Researcher: What is the target, and where does the binder sit?

Modeller: It is a glycosyl transferase family 28 C-terminal domain-containing protein from Rhodobacterales. The binder, a nanobody, is modelled on a site made mostly of loops, with a few helical residues. Every structure and effect here is computed rather than measured, with outcomes drawn from comparing predicted interfaces.

Researcher: Numbering runs sequentially along each chain, with no antibody scheme.

The target is: MIFATVGTQLPFDRLTRALAGLAPELGEKIVAQVGAFGADQDGLDCRRQLTPAEFEELFTAARVVVAHAGIGTMLSARRWGKPLVVVPRRYALGEHRNDHQVATARQIAEIPGLYVAWKTDELGPLLRHHNLIPASETETPSRAVLVARLRAFVEE

The starting nanobody is: EVQVVESGGGLVQPGGSLRLSCAASGFPLPFSNVAIGWYRQAPGNQHERVAIISNRGFTTYPDSVKGRFTISRDNAKNTGYLQMNSLKSEDTAVYYCATAEIGNRYVLGQYWGQGTQVTVSS

Backbone model:
């Protein structure tokens, strides 16, 4: 199954609509955490509330995880060894207060097991792929180490 | 126990204004950890999201109401507001306040009021 998560409060209906449009051709169950205020989408198993245990169960049972470009989801994918496909939220579309997720997506595009769909029409090819590399903690700097490297660079 | 109660609905002429209130109480966490949404439902239609304010004050609106509706909050009073201006007949609906307790990565609970009727008619 595919697990999708858009976070807890802000809707990401552009992503969940795209996944709903793909569901018939994928022939695979999609469980979507749409958040407190996300729209229900026909063809998805939409969840508004998840306990921590349910979130971990769905995430670890997934073949691939699809999400907004949030740091927390990226860390979970690395911790639990899952391929992660991200779609960045866009300021111009009213999805976020700025384009910070676009910057985050650029930084993670080079990390094995983390994939970026810059447009929602890129989701289909990625989600049909059988051999996506899982994310891993053992070969990627921690968030703290990455932040420390950036600070050291600025101060030299 | 959590209670959510809407007020401020009524009959108004096209072009008029109304201000809805969403009084909330009984949350285990401070109200600053609660996100607020306003929904509406006309007879025969699905619920439509018309405004959201996050626990940190970021607001979003669909195009159908953008520029006419403003969501706000007063955390000291545990209250959310929806200011509705330039009302049209198609805004006629029951308006619901939806609240969500927000954890770091999880929605901890959601609570809805009973709704308040808004009727826009000449």
């Amino acid at each position: 199954m595919i697990f999708a998560t858009v976070g807890t409060q802000l809707p990401f209906d552009r992503l969940t609509r795209a996944l709903a449009g793909l569901a018939p051709e994928l022939g695979e169950k999609i469980v979507a955490q749409v958040g407190a205020f996300g729209a229900d989408q026909d063809g998805l198993d939409c969840r508004r509330q998840l306990t921590p245990a349910e979130f971990e169960e769905l995430f670890t049972a997934a073949r691939v995880v699809v999400a907004h470009a949030g740091i927390g989801t990226m860390l979970s994918a690395r911790r639990w060894g899952k391929p992660l496909v991200v779609v960045p939220r866009r300021y111009a579309l009213g999805e976020h207060r700025n384009d910070h997720q676009v910057a985050t997506a650029r930084q993670i595009a080079e990390i094995p097991g983390l994939y970026v769909a810059w447009k929602t029409d890129e989701l289909g090819p990625l989600l049909r792929h059988h051999n996506l590399i899982p994310a891993s903690e053992t070969e990627t700097p921690s968030r703290a180490v990455l932040v420390a490297r950036l600070r050291a660079f600025v101060e030299e | 126990e959590v209670q959510v109660v809407e007020s401020g609905g009524g009959l108004v002429q096209p072009g008029g204004s109304l201000r809805l209130s969403c009084a909330a109480s009984g949350f285990p966490l401070p109200f600053s950890n609660v996100a607020i949404g306003w929904y509406r439902q006309a007879p025969g239609n699905q619920h439509e999201r018309v405004a959201i304010i996050s626990n940190r004050g970021f607001t979003t609106y669909p195009d159908s109401v953008k520029g006419r509706f403003t969501i706000s909050r007063d955390n000291a009073k545990n209250t959310g507001y929806l200011q509705m201006n330039s009302l049209k007949s198609e805004d006629t609906a029951v308006y619901y306040c939806a609240t969500a307790e927000i954890g770091n990565r999880y929605v901890l609970g959601q609570y809805w009021g009973q709704g308040t009727q808004v009727t826009v008619s000449s």

What do S54T and N55T do together in CDR2?

Modeller: Binder S54 only grazes target Q9, while binder N55 hydrogen-bonds to it through backbone and side chain. The design is predicted to bind more tightly and becomes the parent, the basis for further replacements. T55 keeps both bonds and adds packing on Q9, and T54 rests against target Q9 and L10. The threonine methyl groups probably improve the fit, though neither replacement can be credited alone.

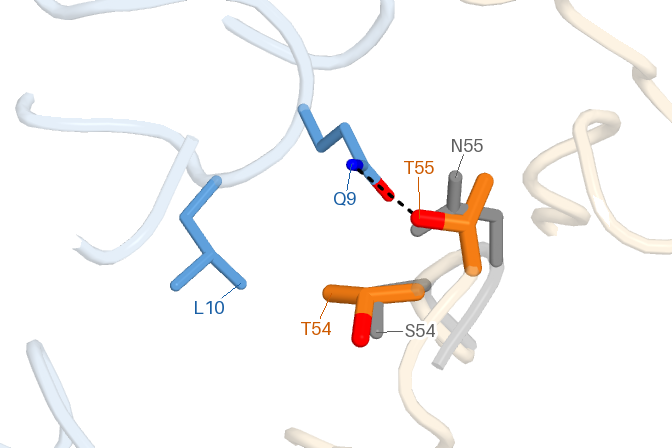
S54T and N55T beside target Q9 and L10, with old side chains gray, new ones orange and target residues blue. In every panel, a dashed line is a polar contact in that particular model; the description keeps to bonds found in a majority of the models.

Researcher: In CDR3, binder R105 lies against target G72, hydrogen-bonding to its backbone and to target S76. What about R105G?

Modeller: It ranks higher and is carried forward. Glycine merely brushes target T8, and binder I102 loses its packing there, but binder Y106 gains contact with target T51. Removing the long side chain may let the loop settle better.

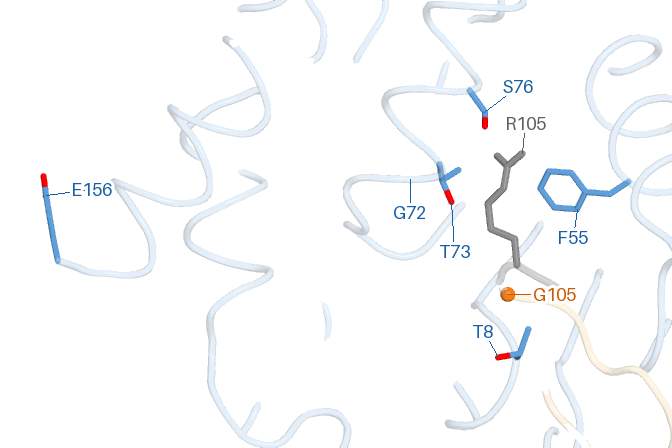
R105G near target T8, G72 and S76.

Researcher: And G37N with G105R? Those binder glycines hardly reach target F37 and T8, respectively.

Modeller: This is expected to be a weaker binder, so the parent stays. N37 meets target F37, R105 returns to target G72, and binder I102 regains T8, but binder Y39 loses its packing on F37. Asparagine may compete with that tyrosine, although the returning arginine could also explain the drop.

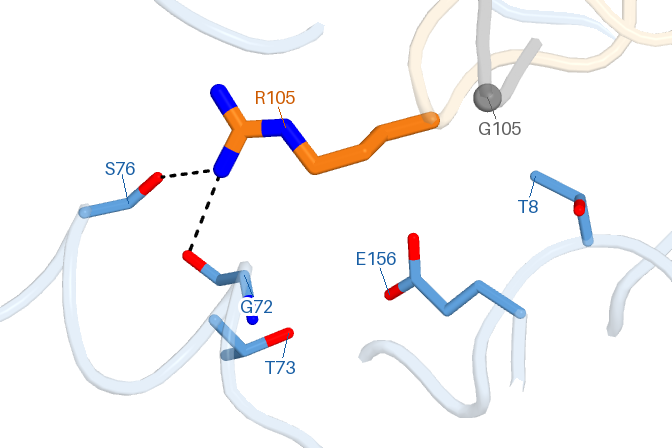
G105R near target T8, G72 and S76.

Researcher: Binder A35 in CDR1 touches target Q9 and F37, and binder I52 in CDR2 touches target P11 and F37. How do A35S and I52L fare?

Modeller: The pair is predicted to impair binding and is dropped. Both positions keep their partners, and serine adds a hydrogen bond to Q9, but the salt bridge from binder framework residue R49 to target D13 disappears. That loss may outweigh the new bond, and either replacement could be responsible.

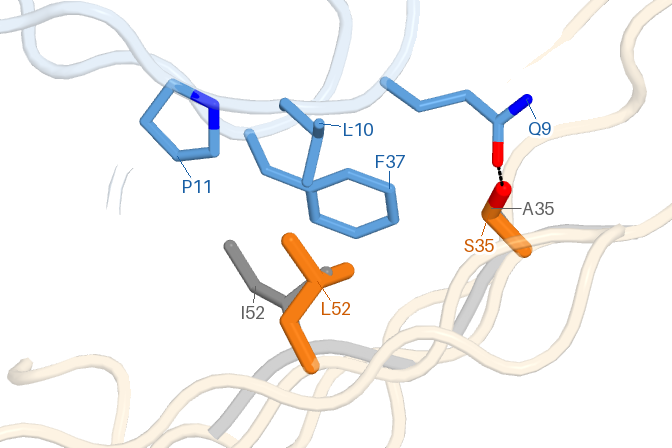
A35S and I52L with target Q9, P11 and F37.

Researcher: What happens with R56D in CDR2, where the binder's arginine just skims target R97?

Modeller: Binding is predicted to improve, making this the new parent. D56 forms a salt bridge with R97. The likely gain comes from turning two neighbouring positive charges into an attracting pair.

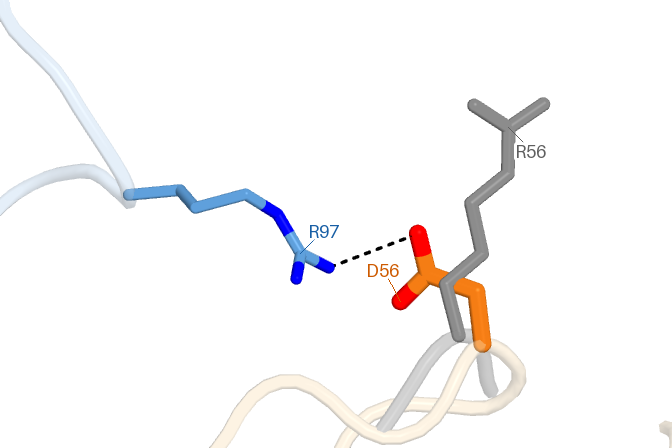
R56D beside target R97.

Researcher: Binder T54 sits against target Q9 and L10. What does T54I do?

Modeller: It ranks about level with the parent, which keeps threonine. Isoleucine covers the same residues, while binder A35 loses contact with Q9. This suggests that a compact branched shape matters more here than the hydroxyl.

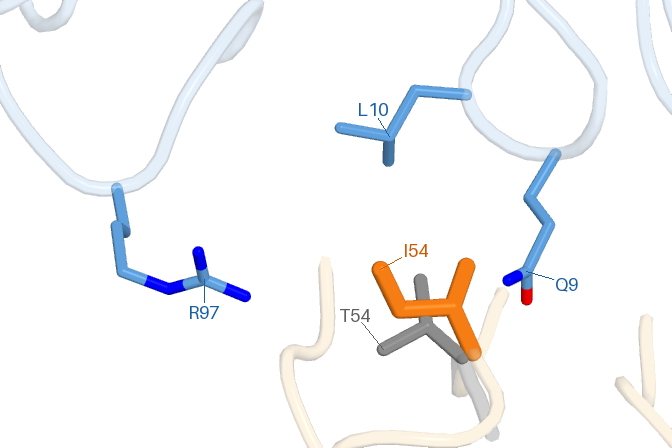
T54I with target Q9, L10 and R97.

Researcher: How about T55D with T60N? Binder T55 bonds to target Q9, and binder T60 to the backbone of target G94.

Modeller: The design is predicted to bind more weakly and is set aside. D55 and N60 preserve those hydrogen bonds and the packing on Q9, so the contacts don't explain the decline or show which replacement causes it.

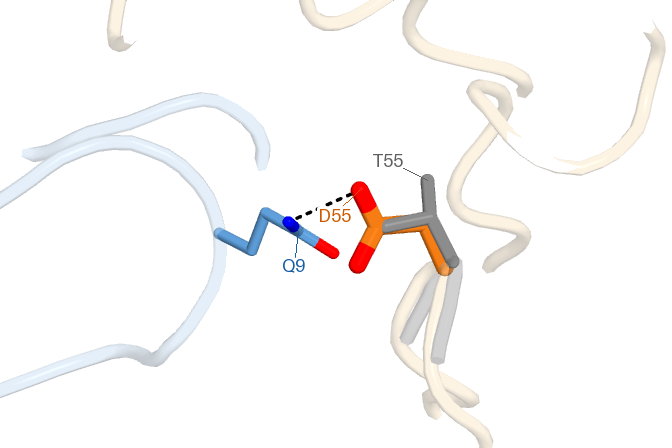
T55D beside target Q9.

Researcher: What does A35W do at the binder alanine that touches target Q9 and F37?

Modeller: It ranks far lower, and alanine stays. The prediction gives no reliable placement for the binder, so new contacts can't be described. Tryptophan is plausibly too large for the space.

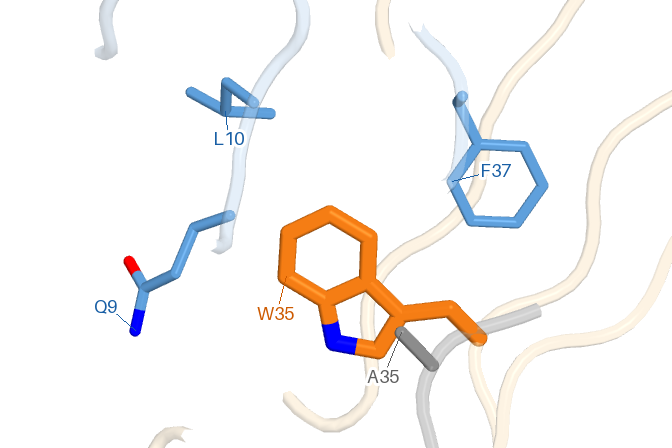
A35W near target Q9, L10 and F37.

Researcher: And A35I, at that same alanine?

Modeller: A weaker binder is expected, so the parent is unchanged. Isoleucine still touches target Q9 and F37, and binder A98 gains contact with F37, but binder I102 comes off Q9. The extra bulk may disturb the neighbouring packing.

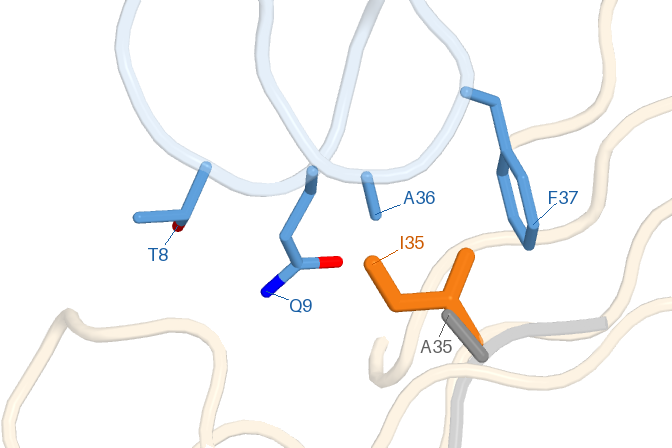
A35I among target T8, Q9, A36 and F37.

Researcher: Binder G105 has only a glancing contact with target T8. What follows from G105V?

Modeller: It is predicted to impair binding and isn't kept. Valine lies against target F55 and G72, its backbone bonds to target Q33, and binder I102 and V107 gain packing. However, binder R49, T60 and Y106 lose their links to target D13, G94 and T51, respectively. The binder seems to shift, making local gains at a greater cost elsewhere.

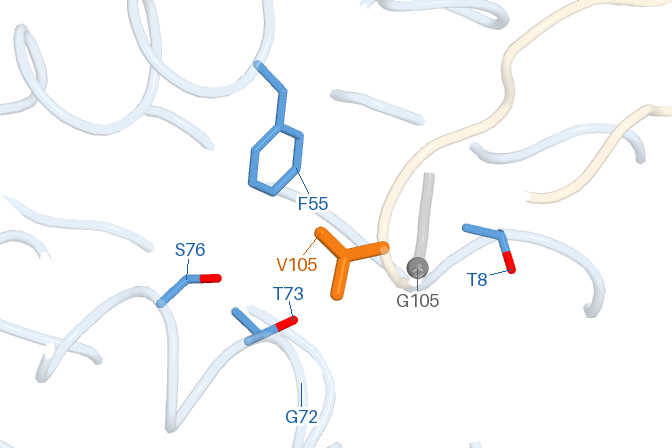
G105V near target T8, F55 and G72, with the old binder laid onto the new pose.

Researcher: What about T55Y with A100Y? Binder T55 bonds to target Q9, and binder A100 in CDR3 scarcely meets target A36 and F37.

Modeller: This design is predicted to bind much more weakly and is dropped. Y55 keeps the packing and backbone bond to Q9 but loses the side-chain bond. Y100 bonds to the backbone of A36 and presses on target A36, F37 and R48, while binder Q110 loses its hold on A36 and R48. Either tyrosine could contribute.

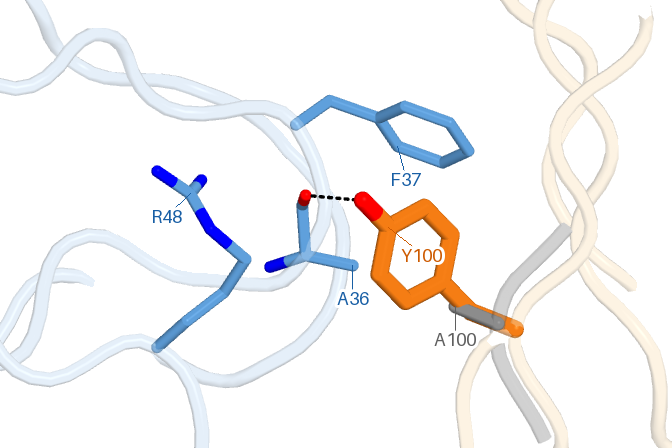
A100Y beside target A36, F37 and R48.

Researcher: How does T54H compare with the binder threonine lying against target Q9 and L10?

Modeller: It ranks far lower, so threonine remains. Histidine touches the same pair, but binder T60 loses its bond to target G94. Since isoleucine is tolerated, the broader, polar ring may fit poorly and displace CDR2.

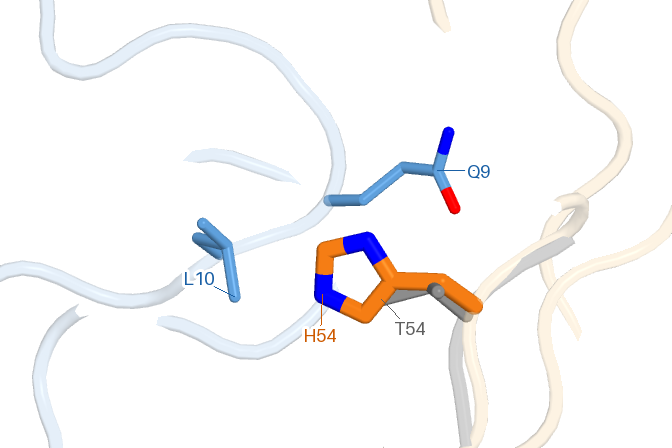
T54H beside target Q9 and L10.

Researcher: Binder F58 in CDR2 nestles against target L10, H96 and R97. What is the effect of F58I?

Modeller: Weaker binding is predicted, and phenylalanine stays. Isoleucine reaches L10 and R97 but misses H96. Binder D56 also loses its salt bridge to R97, and binder T60 its bond to target G94, so the aromatic ring probably helps position its neighbours.

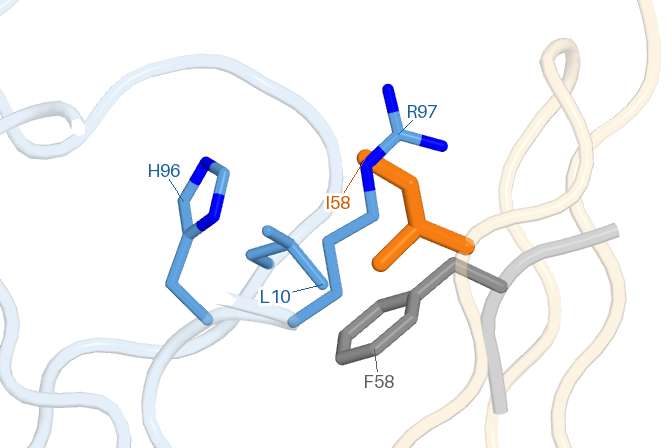
F58I with target L10, H96 and R97.

Researcher: What does A100Y do alone, given that binder alanine's faint contact with target A36 and F37?

Modeller: The design is expected to be a much weaker binder and isn't retained. Tyrosine again bonds to the A36 backbone and contacts target A36, F37 and R48. Meanwhile binder Q110 loses its bond to A36, binder A35 leaves target Q9, and binder V107 leaves target T8. Crowding is the likely cause, and it could be enough to explain the result with T55Y.

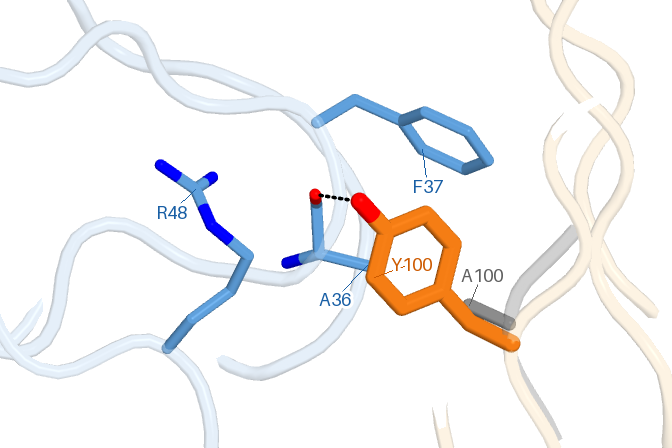
A100Y with target A36, F37 and R48.

Researcher: And G105E, at the binder glycine that brushes target T8?

Modeller: Predicted binding is essentially unchanged, and the parent keeps glycine. Glutamate makes the same contacts as valine, and the binder loses the same links to target D13, G94 and T51. It also hydrogen-bonds to target T73 and S76, while binder V107 gains a backbone bond with target L50. These additions may offset the losses in a way valine cannot.

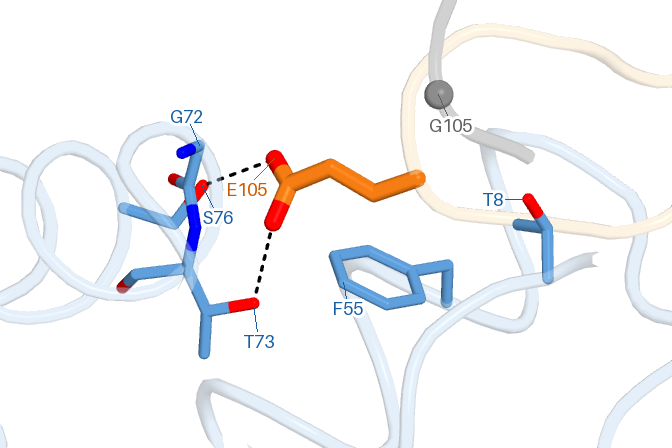
G105E near target F55, G72, T73 and S76, with the old binder laid onto the new pose.

Researcher: Binder T55 both hydrogen-bonds to target Q9 and leans on it. What about T55H?

Modeller: It ranks lower, leaving the parent in place. Histidine retains all those interactions, so the contacts offer no clear reason.

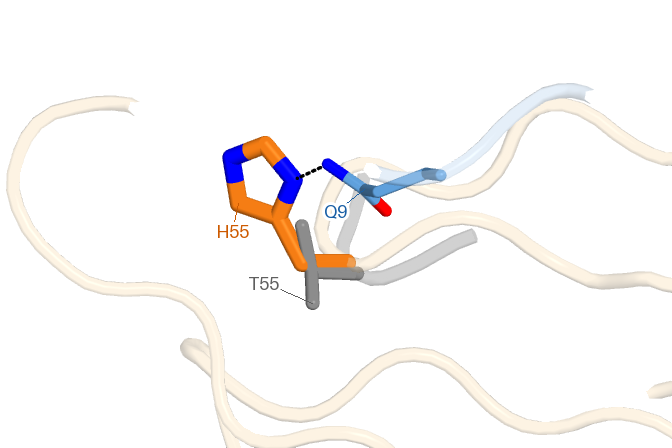
T55H beside target Q9.

Researcher: In CDR3, binder Q110 bonds to the backbone of target A36 and lies against target A36 and R48. How does Q110I fare?

Modeller: It is predicted to bind more tightly and becomes the parent. Isoleucine gives up the hydrogen bond, keeps both packing partners and adds target Q49. Broader nonpolar contact is apparently worth more here than that bond.

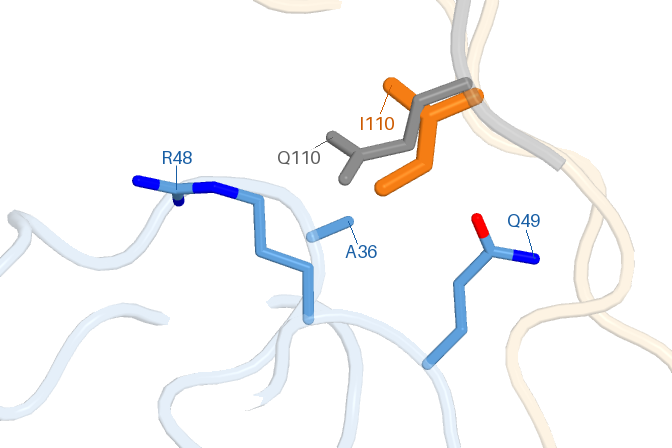
Q110I with target A36, R48 and Q49.

Researcher: What about I36M in CDR1, where the binder's isoleucine only grazes target F37?

Modeller: It ranks about the same, and isoleucine stays. Methionine makes equally little contact, which probably explains the indifference.

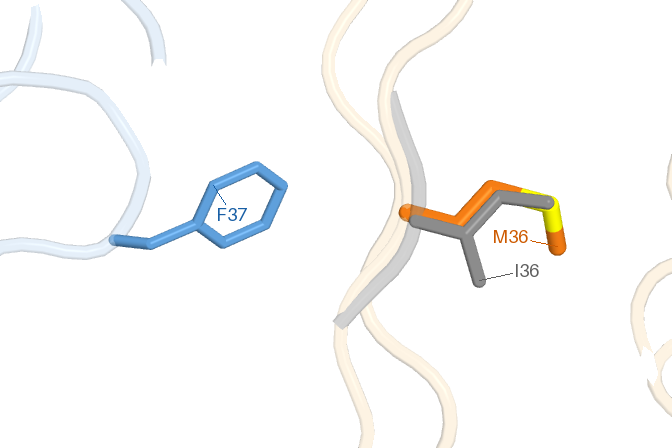
I36M near target F37.

Researcher: Which design ranks highest overall?

Modeller: The one carrying S54T, N55T, R56D, R105G and Q110I, which is expected to be a far stronger binder than the start and has a confidently predicted interface.

Its sequence is: EVQVVESGGGLVQPGGSLRLSCAASGFPLPFSNVAIGWYRQAPGNQHERVAIITTDGFTTYPDSVKGRFTISRDNAKNTGYLQMNSLKSEDTAVYYCATAEIGNGYVLGIYWGQGTQVTVSS

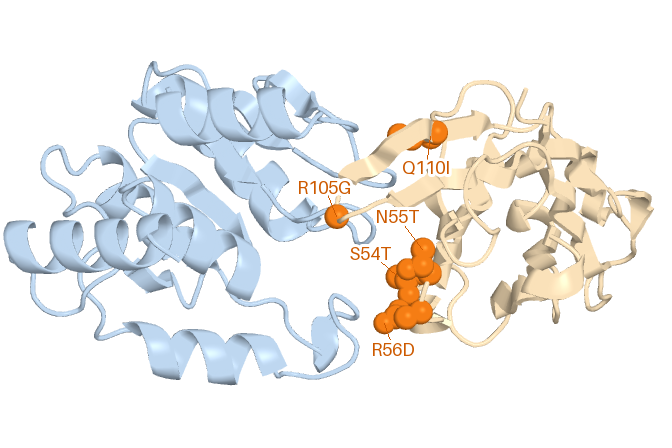
The whole final complex, with the target pale blue, the binder pale orange and side chains that differ from the start as orange spheres.

Researcher: What does this target want from a binder?

Modeller: The predictions favor a close fit around target F37, supplied by binder A35, Y39, I52 and A100, with binder R49 bonding to the F37 backbone and pairing with target D13. Binder positions 35 and 100 do best as small alanines.

In the binder's CDR2, they favor threonine or isoleucine at 54 against target Q9 and L10, and threonine at 55 bonding to Q9. An acidic residue at 56 suits target R97, an aromatic ring at 58 spans target L10, H96 and R97, and binder T60 bonds to target G94.

In CDR3, they favor a nonpolar isoleucine at 110 against target A36, R48 and Q49, with binder V107 nearby and binder Y106 covering target T51, P52 and F55. Glycine suits binder position 105, and glutamate does about as well.

On the binder, the predictions argue against bulk at 35 or 100, histidine at 54 or 55, losing the ring at 58, and arginine or valine at 105. Several lower-ranking designs gain contacts at the replaced residue while losing others, so judge each replacement across the whole interface.